User: The target is the LCCL domain of mouse cysteine-rich secretory protein LCCL domain-containing 2.

Target sequence: MTQVVHCDTKMKDSCKGSTCNRYQCPAGCLSNKAKVFGSLFYESSSSICRAAIHYGVIDDRGGLVDVTRNGMVPFFVKSQKNGMESLSKYKPSSSF

Starting antibody Fv: VH: QITLKESGPTLVKPTQTLTLTCTFSGFSLNNPRIYLSWIRQPPGKALEWLASIFFADKKVYNPSLKSRLTVTKDTSKNQVVLTMTNMDPVDTATYYCARGYVSYFDYWGQGTLVTVSS VL: DIQMTQSPSSLSTSVGDRVTITCRASQDVKKYLAWYQQKPGKAPKLLIYDATNLYSGVASRFSGSGSGTDFTFTISSLQPEDVATYFCQQNSGIPRTFGQGTKLEIK

Reply: The structures and binding effects described here all come from prediction rather than measurement.

User: With each chain numbered sequentially, H: and L: marking the heavy and light chains, and target residues unprefixed, what does H:F54L do?

Reply: H:Phe54 sits in CDR-H2, with unknown contacts because the starting antibody cannot be placed reliably on the target. The change gives a slight predicted gain, and this variant becomes the working design. H:Leu54 rests against Phe75, where a smaller hydrophobic side chain may fit more easily than a second ring.

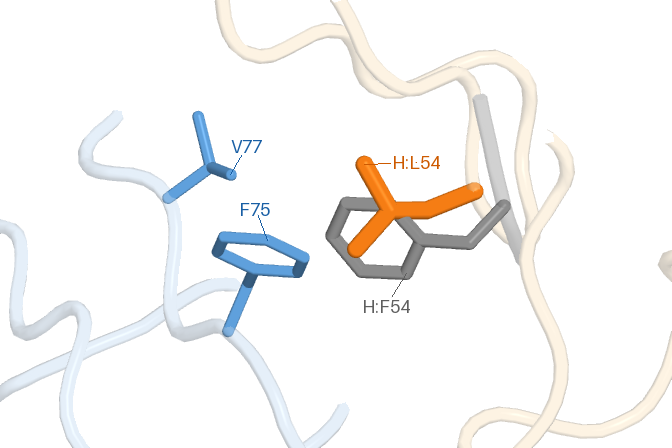
H:F54L is shown beside Phe75 and Val77, with the old side chain gray, the new one orange and target residues blue. In every panel, a dashed line is a polar contact in that particular model; a bond that most other predictions lack is treated as absent in the text.

User: What about H:V102I together with L:Y32I?

Reply: H:Val102 in CDR-H3 touches Met72, while L:Tyr32 in CDR-L1 lies against Lys91 and Pro92 and hydrogen-bonds to the Pro92 backbone. Predicted binding is about the same, so neither change is kept. Both isoleucines preserve the packing, though that bond and the contact between H:Pro32 and Val73 disappear. The bond therefore seems dispensable.

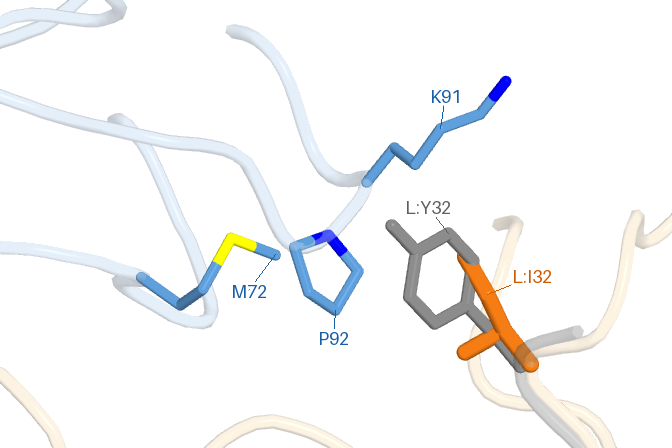
L:Y32I appears with Met72, Lys91 and Pro92.

User: How does H:R33L fare?

Reply: H:Arg33 in CDR-H1 hydrogen-bonds to the backbone of Asn70. Replacing it brings a predicted loss, and the antibody's placement becomes uncertain. Leucine's side chain cannot form hydrogen bonds, so it may be a poor neighbor for this stretch of backbone.

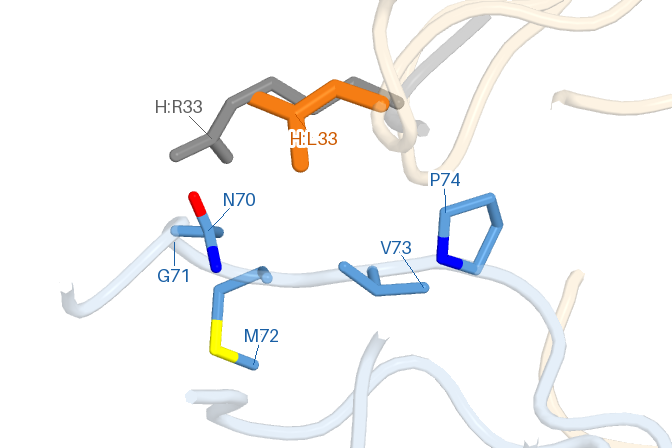
H:R33L is drawn beside the target segment from Asn70 to Pro74.

User: Suppose H:L54Y, H:K58R, H:Y104R and L:V29I come together?

Reply: In CDR-H2, H:Leu54 touches Phe75 and H:Lys58 touches Val77. H:Tyr104 in CDR-H3 and L:Val29 in CDR-L1 have no consistent target contact. The result is a predicted loss, with no dependable arrangement to inspect. Restoring a ring at H:54 may undo leucine's benefit, but the four effects cannot be separated.

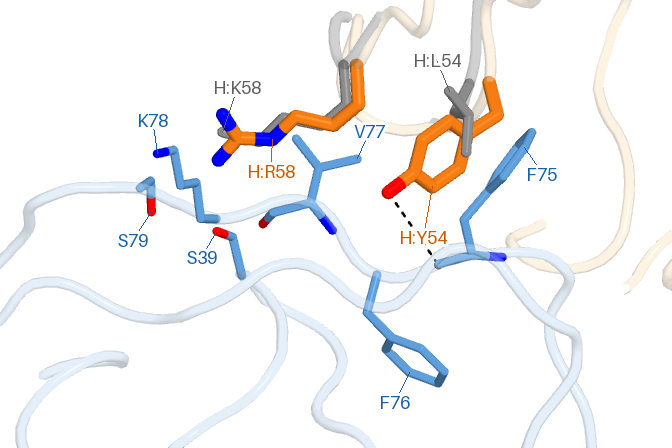
H:L54Y and H:K58R appear with Ser39 and the stretch from Phe75 to Ser79.

User: What happens with L:S92E and L:R96F?

Reply: Both are in CDR-L3. L:Ser92 grazes Tyr90 and Lys91, while L:Arg96 lies against Phe75 and hydrogen-bonds to the backbones of Pro74 and Tyr90. This pair produces a predicted loss and leaves the binding geometry unresolved. Phenylalanine cannot replace arginine's hydrogen bonds, a plausible cause, although the glutamate may contribute.

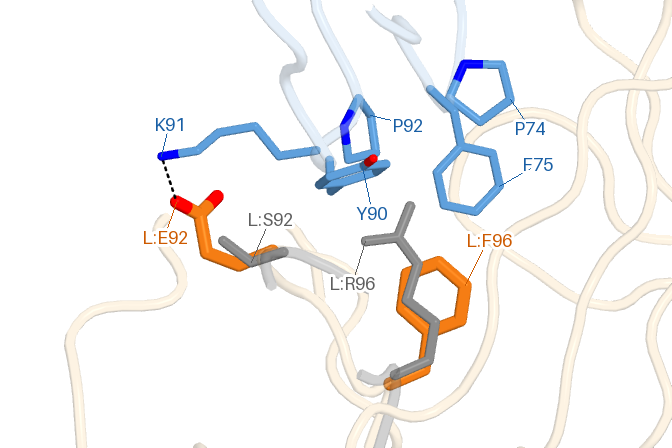
L:R96F and L:S92E are shown with Pro74, Phe75, Tyr90, Lys91 and Pro92.

User: And H:F55L alone?

Reply: H:Phe55 in CDR-H2 rests on Leu40 and Phe41. The prediction is essentially unchanged, and the working design stays. Leucine retains only Phe41, while L:Tyr32 gains contact with Met72 and loses its bond to Pro92. Reaching Leu40 appears to be optional.

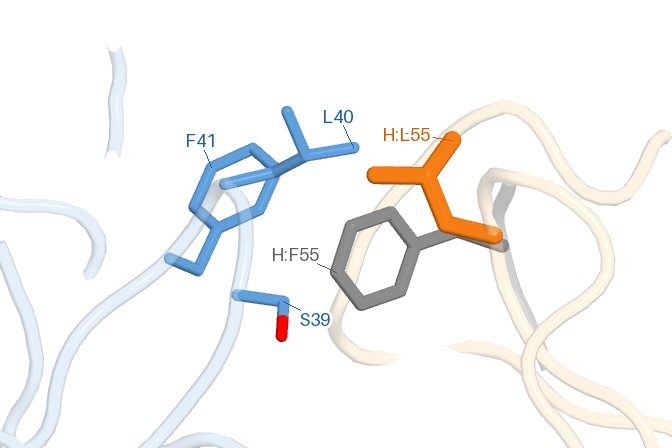
H:F55L is pictured near Ser39, Leu40 and Phe41.

User: What comes of pairing H:R33K with L:K30E?

Reply: H:Arg33 bonds to the Asn70 backbone, and L:Lys30 in CDR-L1 touches Lys91, putting two positive charges close together. A predicted gain follows, and both changes enter the working design. L:Glu30 forms a salt bridge with Lys91, and H:Lys33 bonds to the backbones of Asn70 and Met72. Turning repulsion into attraction is a likely reason, though neither change is tested alone.

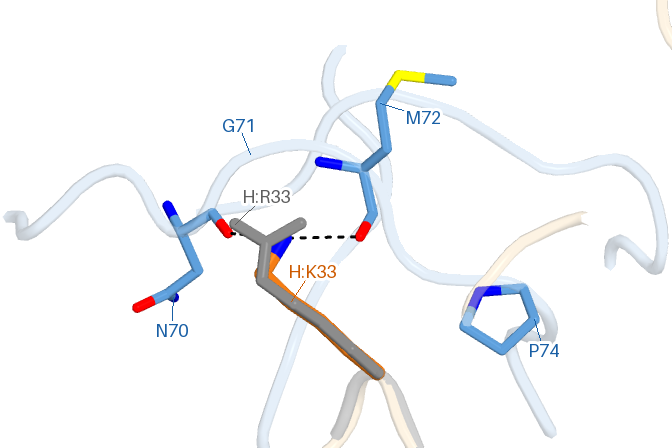
H:R33K appears alongside Asn70, Gly71, Met72 and Pro74.

User: How about H:F55T with H:V102P?

Reply: H:Phe55 covers Leu40 and Phe41, and H:Val102 meets Met72. Here the predicted loss is large, and no trustworthy placement emerges. Threonine offers Phe41 less hydrophobic surface, while proline restricts the backbone and could reshape CDR-H3. Either might be responsible.

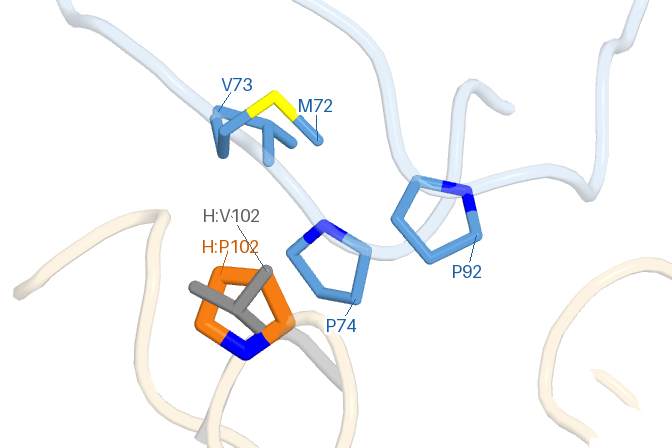
H:V102P is shown with Met72, Val73, Pro74 and Pro92.

User: What do H:P32I, H:L54Y, H:F55Y and H:V102W do together?

Reply: H:Pro32 in CDR-H1 touches Phe41 and Val73, H:Leu54 meets Phe75, H:Phe55 meets Leu40 and Phe41, and H:Val102 meets Met72. The variant suffers a large predicted loss. Its contacts cannot be assigned, but every replacement is bulkier, so crowding is a reasonable guess.

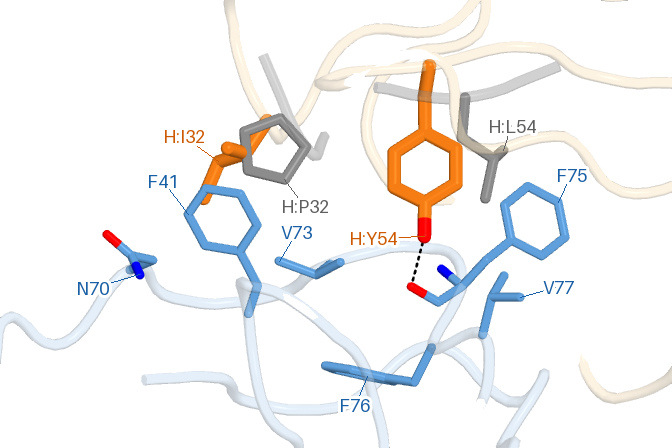
H:P32I and H:L54Y are drawn with target residues including Phe41, Val73 and Phe75.

User: And the combination of H:K33W, H:S52F, H:F55Y and H:A56Y?

Reply: H:Lys33 bonds to the Asn70 and Met72 backbones. In CDR-H2, H:Ser52 brushes Phe75, H:Phe55 covers Leu40 and Phe41, and H:Ala56 just reaches Leu40. A large predicted loss results, without a reliable model of the complex. The small serine and alanine may occupy spaces too tight for aromatic rings, though no single change can be blamed.

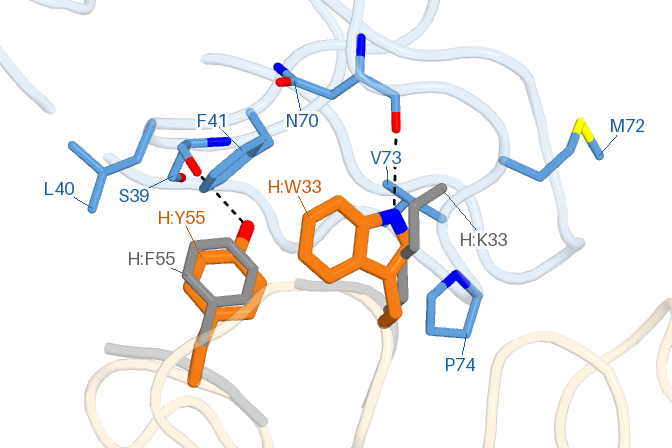
H:K33W and H:F55Y appear with target residues including Leu40, Phe41, Asn70 and Met72.

User: What about H:F55I, H:K58N, L:Y32W and L:I94F?

Reply: H:Phe55 touches Leu40 and Phe41, H:Lys58 touches Val77, L:Tyr32 meets Lys91 and Pro92, and L:Ile94 in CDR-L3 touches Tyr90. Predicted binding holds about level, so nothing is carried forward.

H:Ile55 keeps only Phe41, and H:Asn58 adds a bond to the Ser39 backbone. L:Trp32 lies on Met72 and Pro92 without tyrosine's hydrogen bond, and L:Phe94 adds Phe75. H:Pro32 also reaches Asn70, and H:Ala56 settles against Leu40. The added and lost contacts may offset each other.

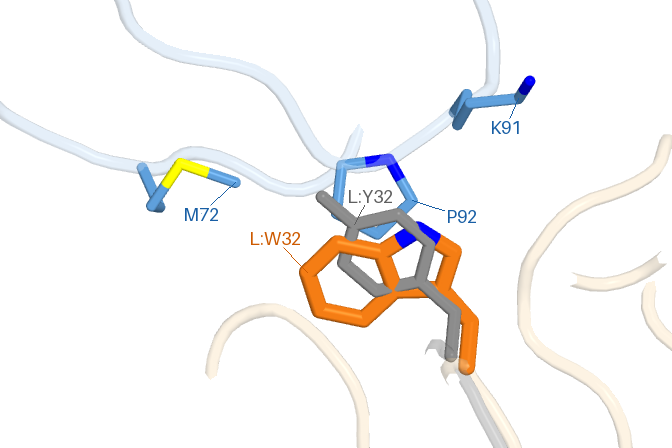
L:Y32W is pictured with Met72, Lys91 and Pro92.

User: How does a variant with H:K33L, H:L36V, H:F55V and L:V29I compare?

Reply: H:Lys33 bonds to the Asn70 and Met72 backbones, and H:Phe55 rests on Leu40 and Phe41. Neither H:Leu36 in CDR-H1 nor L:Val29 regularly meets the target. This set causes a large predicted loss, and its position on the target is unclear. Leucine at H:33 is a suspect, since it is also unfavorable when introduced alone.

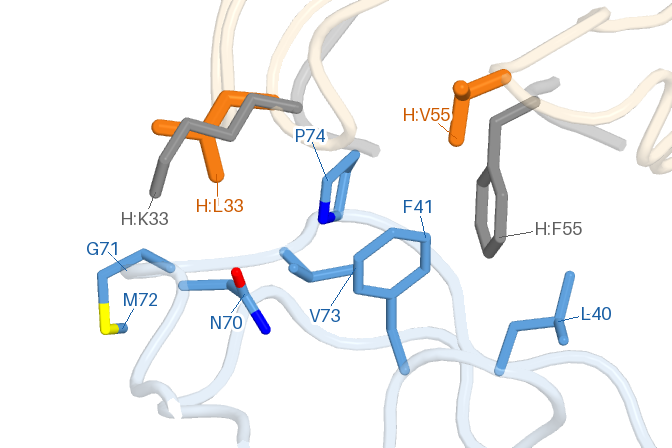
H:K33L and H:F55V are shown with Leu40, Phe41 and the stretch from Asn70 to Pro74.

User: What if the changes are H:K33N, H:F55Y, H:Y104R and L:Y32F?

Reply: H:Lys33 and H:Phe55 start with those same partners, H:Tyr104 has no lasting contact, and L:Tyr32 touches Lys91 and Pro92, bonding to the latter's backbone. There is no appreciable predicted shift, and the working design stands.

H:Asn33 keeps the Met72 bond, H:Tyr55 adds one to the Ser39 backbone, and H:Arg104 finds no steady partner. L:Phe32 trades the hydrogen bond for contact with Met72, while L:Ile94 gains Phe75. This suggests that the tyrosine at H:55 and arginine at H:104 need not be what harms the earlier combinations.

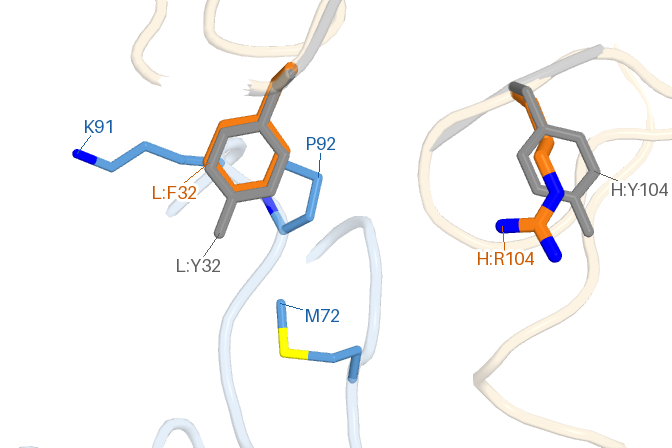
L:Y32F and H:Y104R appear with Met72, Lys91 and Pro92.

User: And H:L36V, H:F55V, H:Y104R and L:Y32F?

Reply: H:Leu36 and H:Tyr104 lack steady target contacts, H:Phe55 covers Leu40 and Phe41, and L:Tyr32 meets Lys91 and Pro92. The predicted gain is large, and all four changes join the working design.

H:Val55 touches Phe41, L:Phe32 lies on Met72 and Pro92, and L:Ile94 gains Phe75. H:Val36 and H:Arg104 have no regular partners, and the backbone bonds made by H:Lys33 and the former L:Tyr32 vanish. This variant differs from the previous one only at H:33, H:36 and H:55. A compact valine at H:55 may let the hydrophobic surfaces settle together, but the contacts alone do not explain so large an effect.

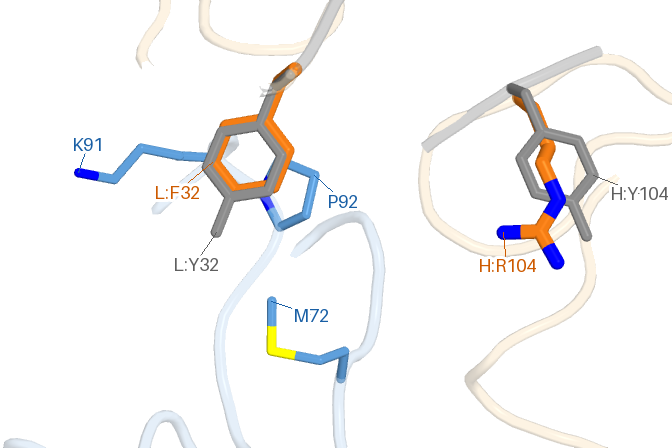
Met72, Lys91 and Pro92 are drawn with the changes L:Y32F and H:Y104R.

User: What follows from H:K58Q, H:S103T, L:V29I and L:F32Y?

Reply: H:Lys58 touches Val77, H:Ser103 in CDR-H3 skims Pro92, L:Val29 has no steady partner, and L:Phe32 covers Met72 and Pro92. The outcome is a predicted loss. Yet the packing persists, H:Gln58 bonds to the Ser39 backbone, H:Thr103 rests on Pro92, and H:Lys33 recovers its backbone bonds. These contacts leave the loss unexplained.

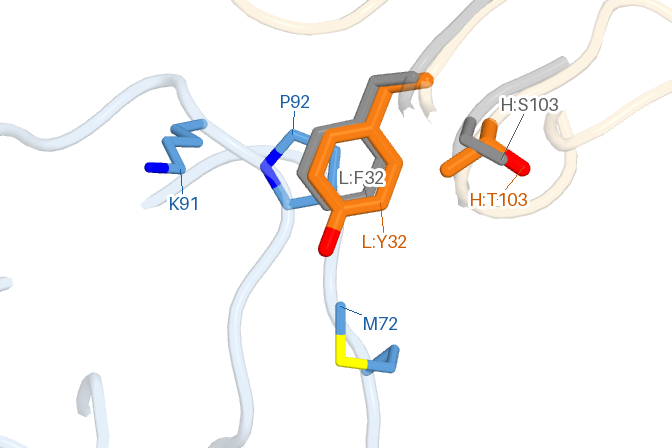
L:F32Y and H:S103T are pictured with Met72, Lys91 and Pro92.

User: What does L:I94W do by itself?

Reply: L:Ile94 sits against Phe75 and Tyr90. Tryptophan there brings a large predicted loss. It touches the same residues, and the H:Lys33 bonds return, but in CDR-H2, H:Ser52 loses Phe75 and H:Val60 loses Tyr90. The bulky ring probably disturbs the heavy chain's fit on this shared patch.

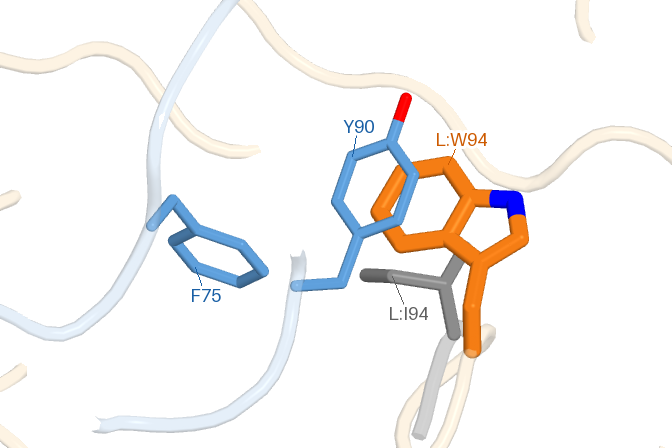
L:I94W is shown beside Phe75 and Tyr90.

User: How about H:P32V, H:Y35W, H:K58T and L:S92D?

Reply: H:Pro32 touches Phe41 and Val73, H:Tyr35 in CDR-H1 lies on Pro74 and Phe75, H:Lys58 meets Val77, and L:Ser92 grazes Tyr90 and Lys91. Together the changes yield a large predicted loss.

H:Val32 adds Asn70, H:Trp35 keeps its partners, H:Thr58 adds Phe41 and Phe75, and L:Asp92 forms a salt bridge with Lys91. H:Leu54 reaches Phe41, and the H:Lys33 bonds reappear. However, H:Val55 loses Phe41, L:Phe32 loses Met72 and L:Ile94 loses Phe75, and that packing may matter more than the additions.

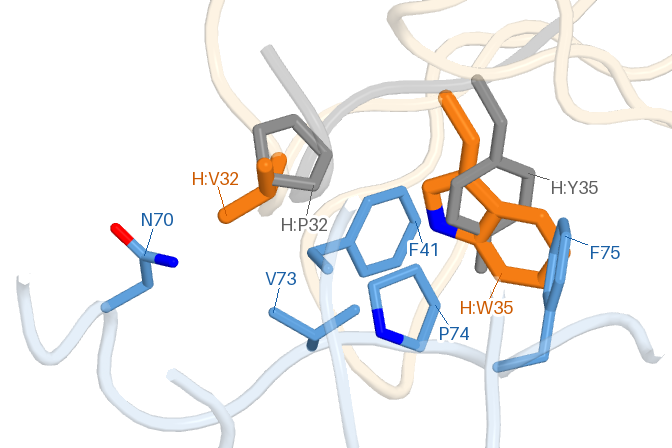
H:P32V and H:Y35W appear with Phe41, Asn70, Val73, Pro74 and Phe75.

User: What is the effect of H:V36M, L:F32Y, L:S92D and L:I94S?

Reply: H:Val36 has no regular target contact, L:Phe32 covers Met72 and Pro92, L:Ser92 brushes Tyr90 and Lys91, and L:Ile94 meets Phe75 and Tyr90. This variant shows a large predicted loss.

H:Met36 stays without a partner, L:Asp92 pairs with Lys91, and H:Lys33 regains its bonds. Meanwhile L:Tyr32 loses Met72, and both L:Ser94 and H:Ser52 lose Phe75. The new polar contacts apparently fail to make up for lost hydrophobic packing.

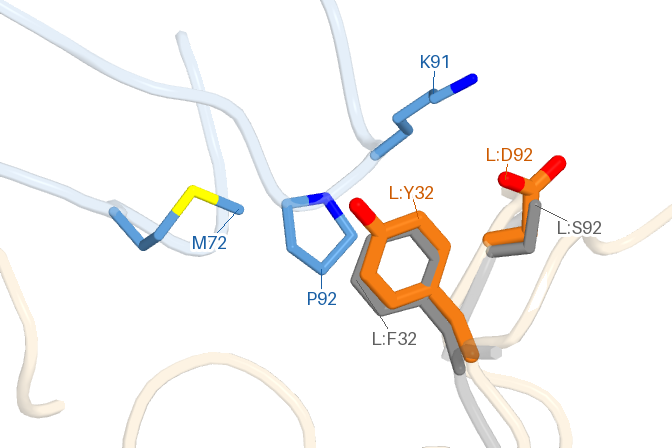
L:F32Y and L:S92D are drawn with Met72, Lys91 and Pro92.

User: And H:V55F alone?

Reply: H:Val55 rests on Phe41. Restoring phenylalanine causes a large predicted loss, so valine stays. The ring reaches both Leu40 and Phe41, and the H:Lys33 bonds return, but L:Ile94 loses Phe75. This isolates valine as important in the working design, perhaps because the larger ring shifts how the whole antibody sits. Leucine at H:55 makes little difference earlier, so the benefit may depend on valine's shape or on the accompanying changes.

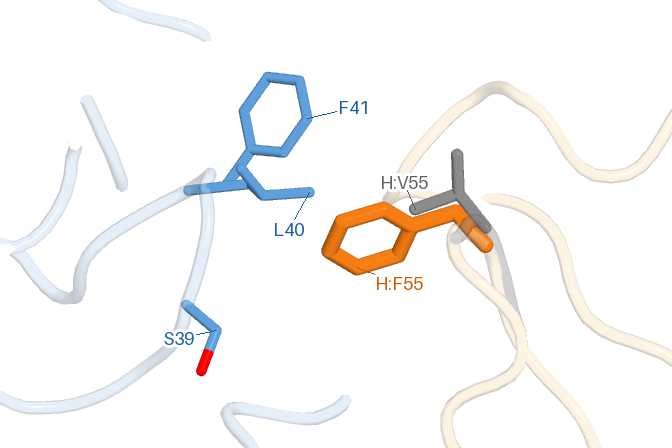
H:V55F is shown near Ser39, Leu40 and Phe41.

User: Which design comes out best overall?

Reply: It is the working design carrying H:R33K, H:L36V, H:F54L, H:F55V, H:Y104R, L:K30E and L:Y32F. It shows a large predicted gain over the start, with moderate confidence in the modeled interface.

Its sequence: VH: QITLKESGPTLVKPTQTLTLTCTFSGFSLNNPKIYVSWIRQPPGKALEWLASILVADKKVYNPSLKSRLTVTKDTSKNQVVLTMTNMDPVDTATYYCARGYVSRFDYWGQGTLVTVSS VL: DIQMTQSPSSLSTSVGDRVTITCRASQDVEKFLAWYQQKPGKAPKLLIYDATNLYSGVASRFSGSGSGTDFTFTISSLQPEDVATYFCQQNSGIPRTFGQGTKLEIK

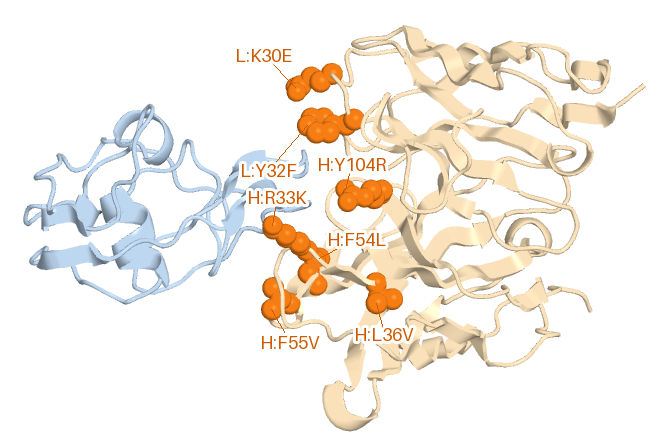
The whole complex is shown with the target pale blue, the antibody pale orange and side chains that differ from the start as orange spheres.

User: What does this target want from a binder?

Reply: The predictions favor closely fitted hydrophobic packing around Phe75, which is met by H:Tyr35, H:Ser52, H:Leu54, H:Val60, L:Ile94 and L:Arg96. H:Val60 and L:Ile94 also cover Tyr90. Around that center, compact H:Pro32 and H:Val55 meet Phe41, H:Lys58 lies against Val77, H:Val102 touches Met72, and the ring of L:Phe32 spans Met72 and Pro92.

The favored side chains are aliphatic and modest in size at H:54, H:55 and L:94. The favored design also has an acid at L:30 facing Lys91, and arginine at L:96 bonding to the Pro74 and Tyr90 backbones, though the evidence for each comes from paired changes. H:33 does best with a polar residue, even though its hydrogen bonds are absent from the best design.

The predictions argue against leucine at H:33, tryptophan at L:94, restoring phenylalanine at H:55, and enlarging several heavy-chain contact residues at once. They also disfavor adding hydrogen bonds or salt bridges at the expense of packing on Phe75, Tyr90 and Met72.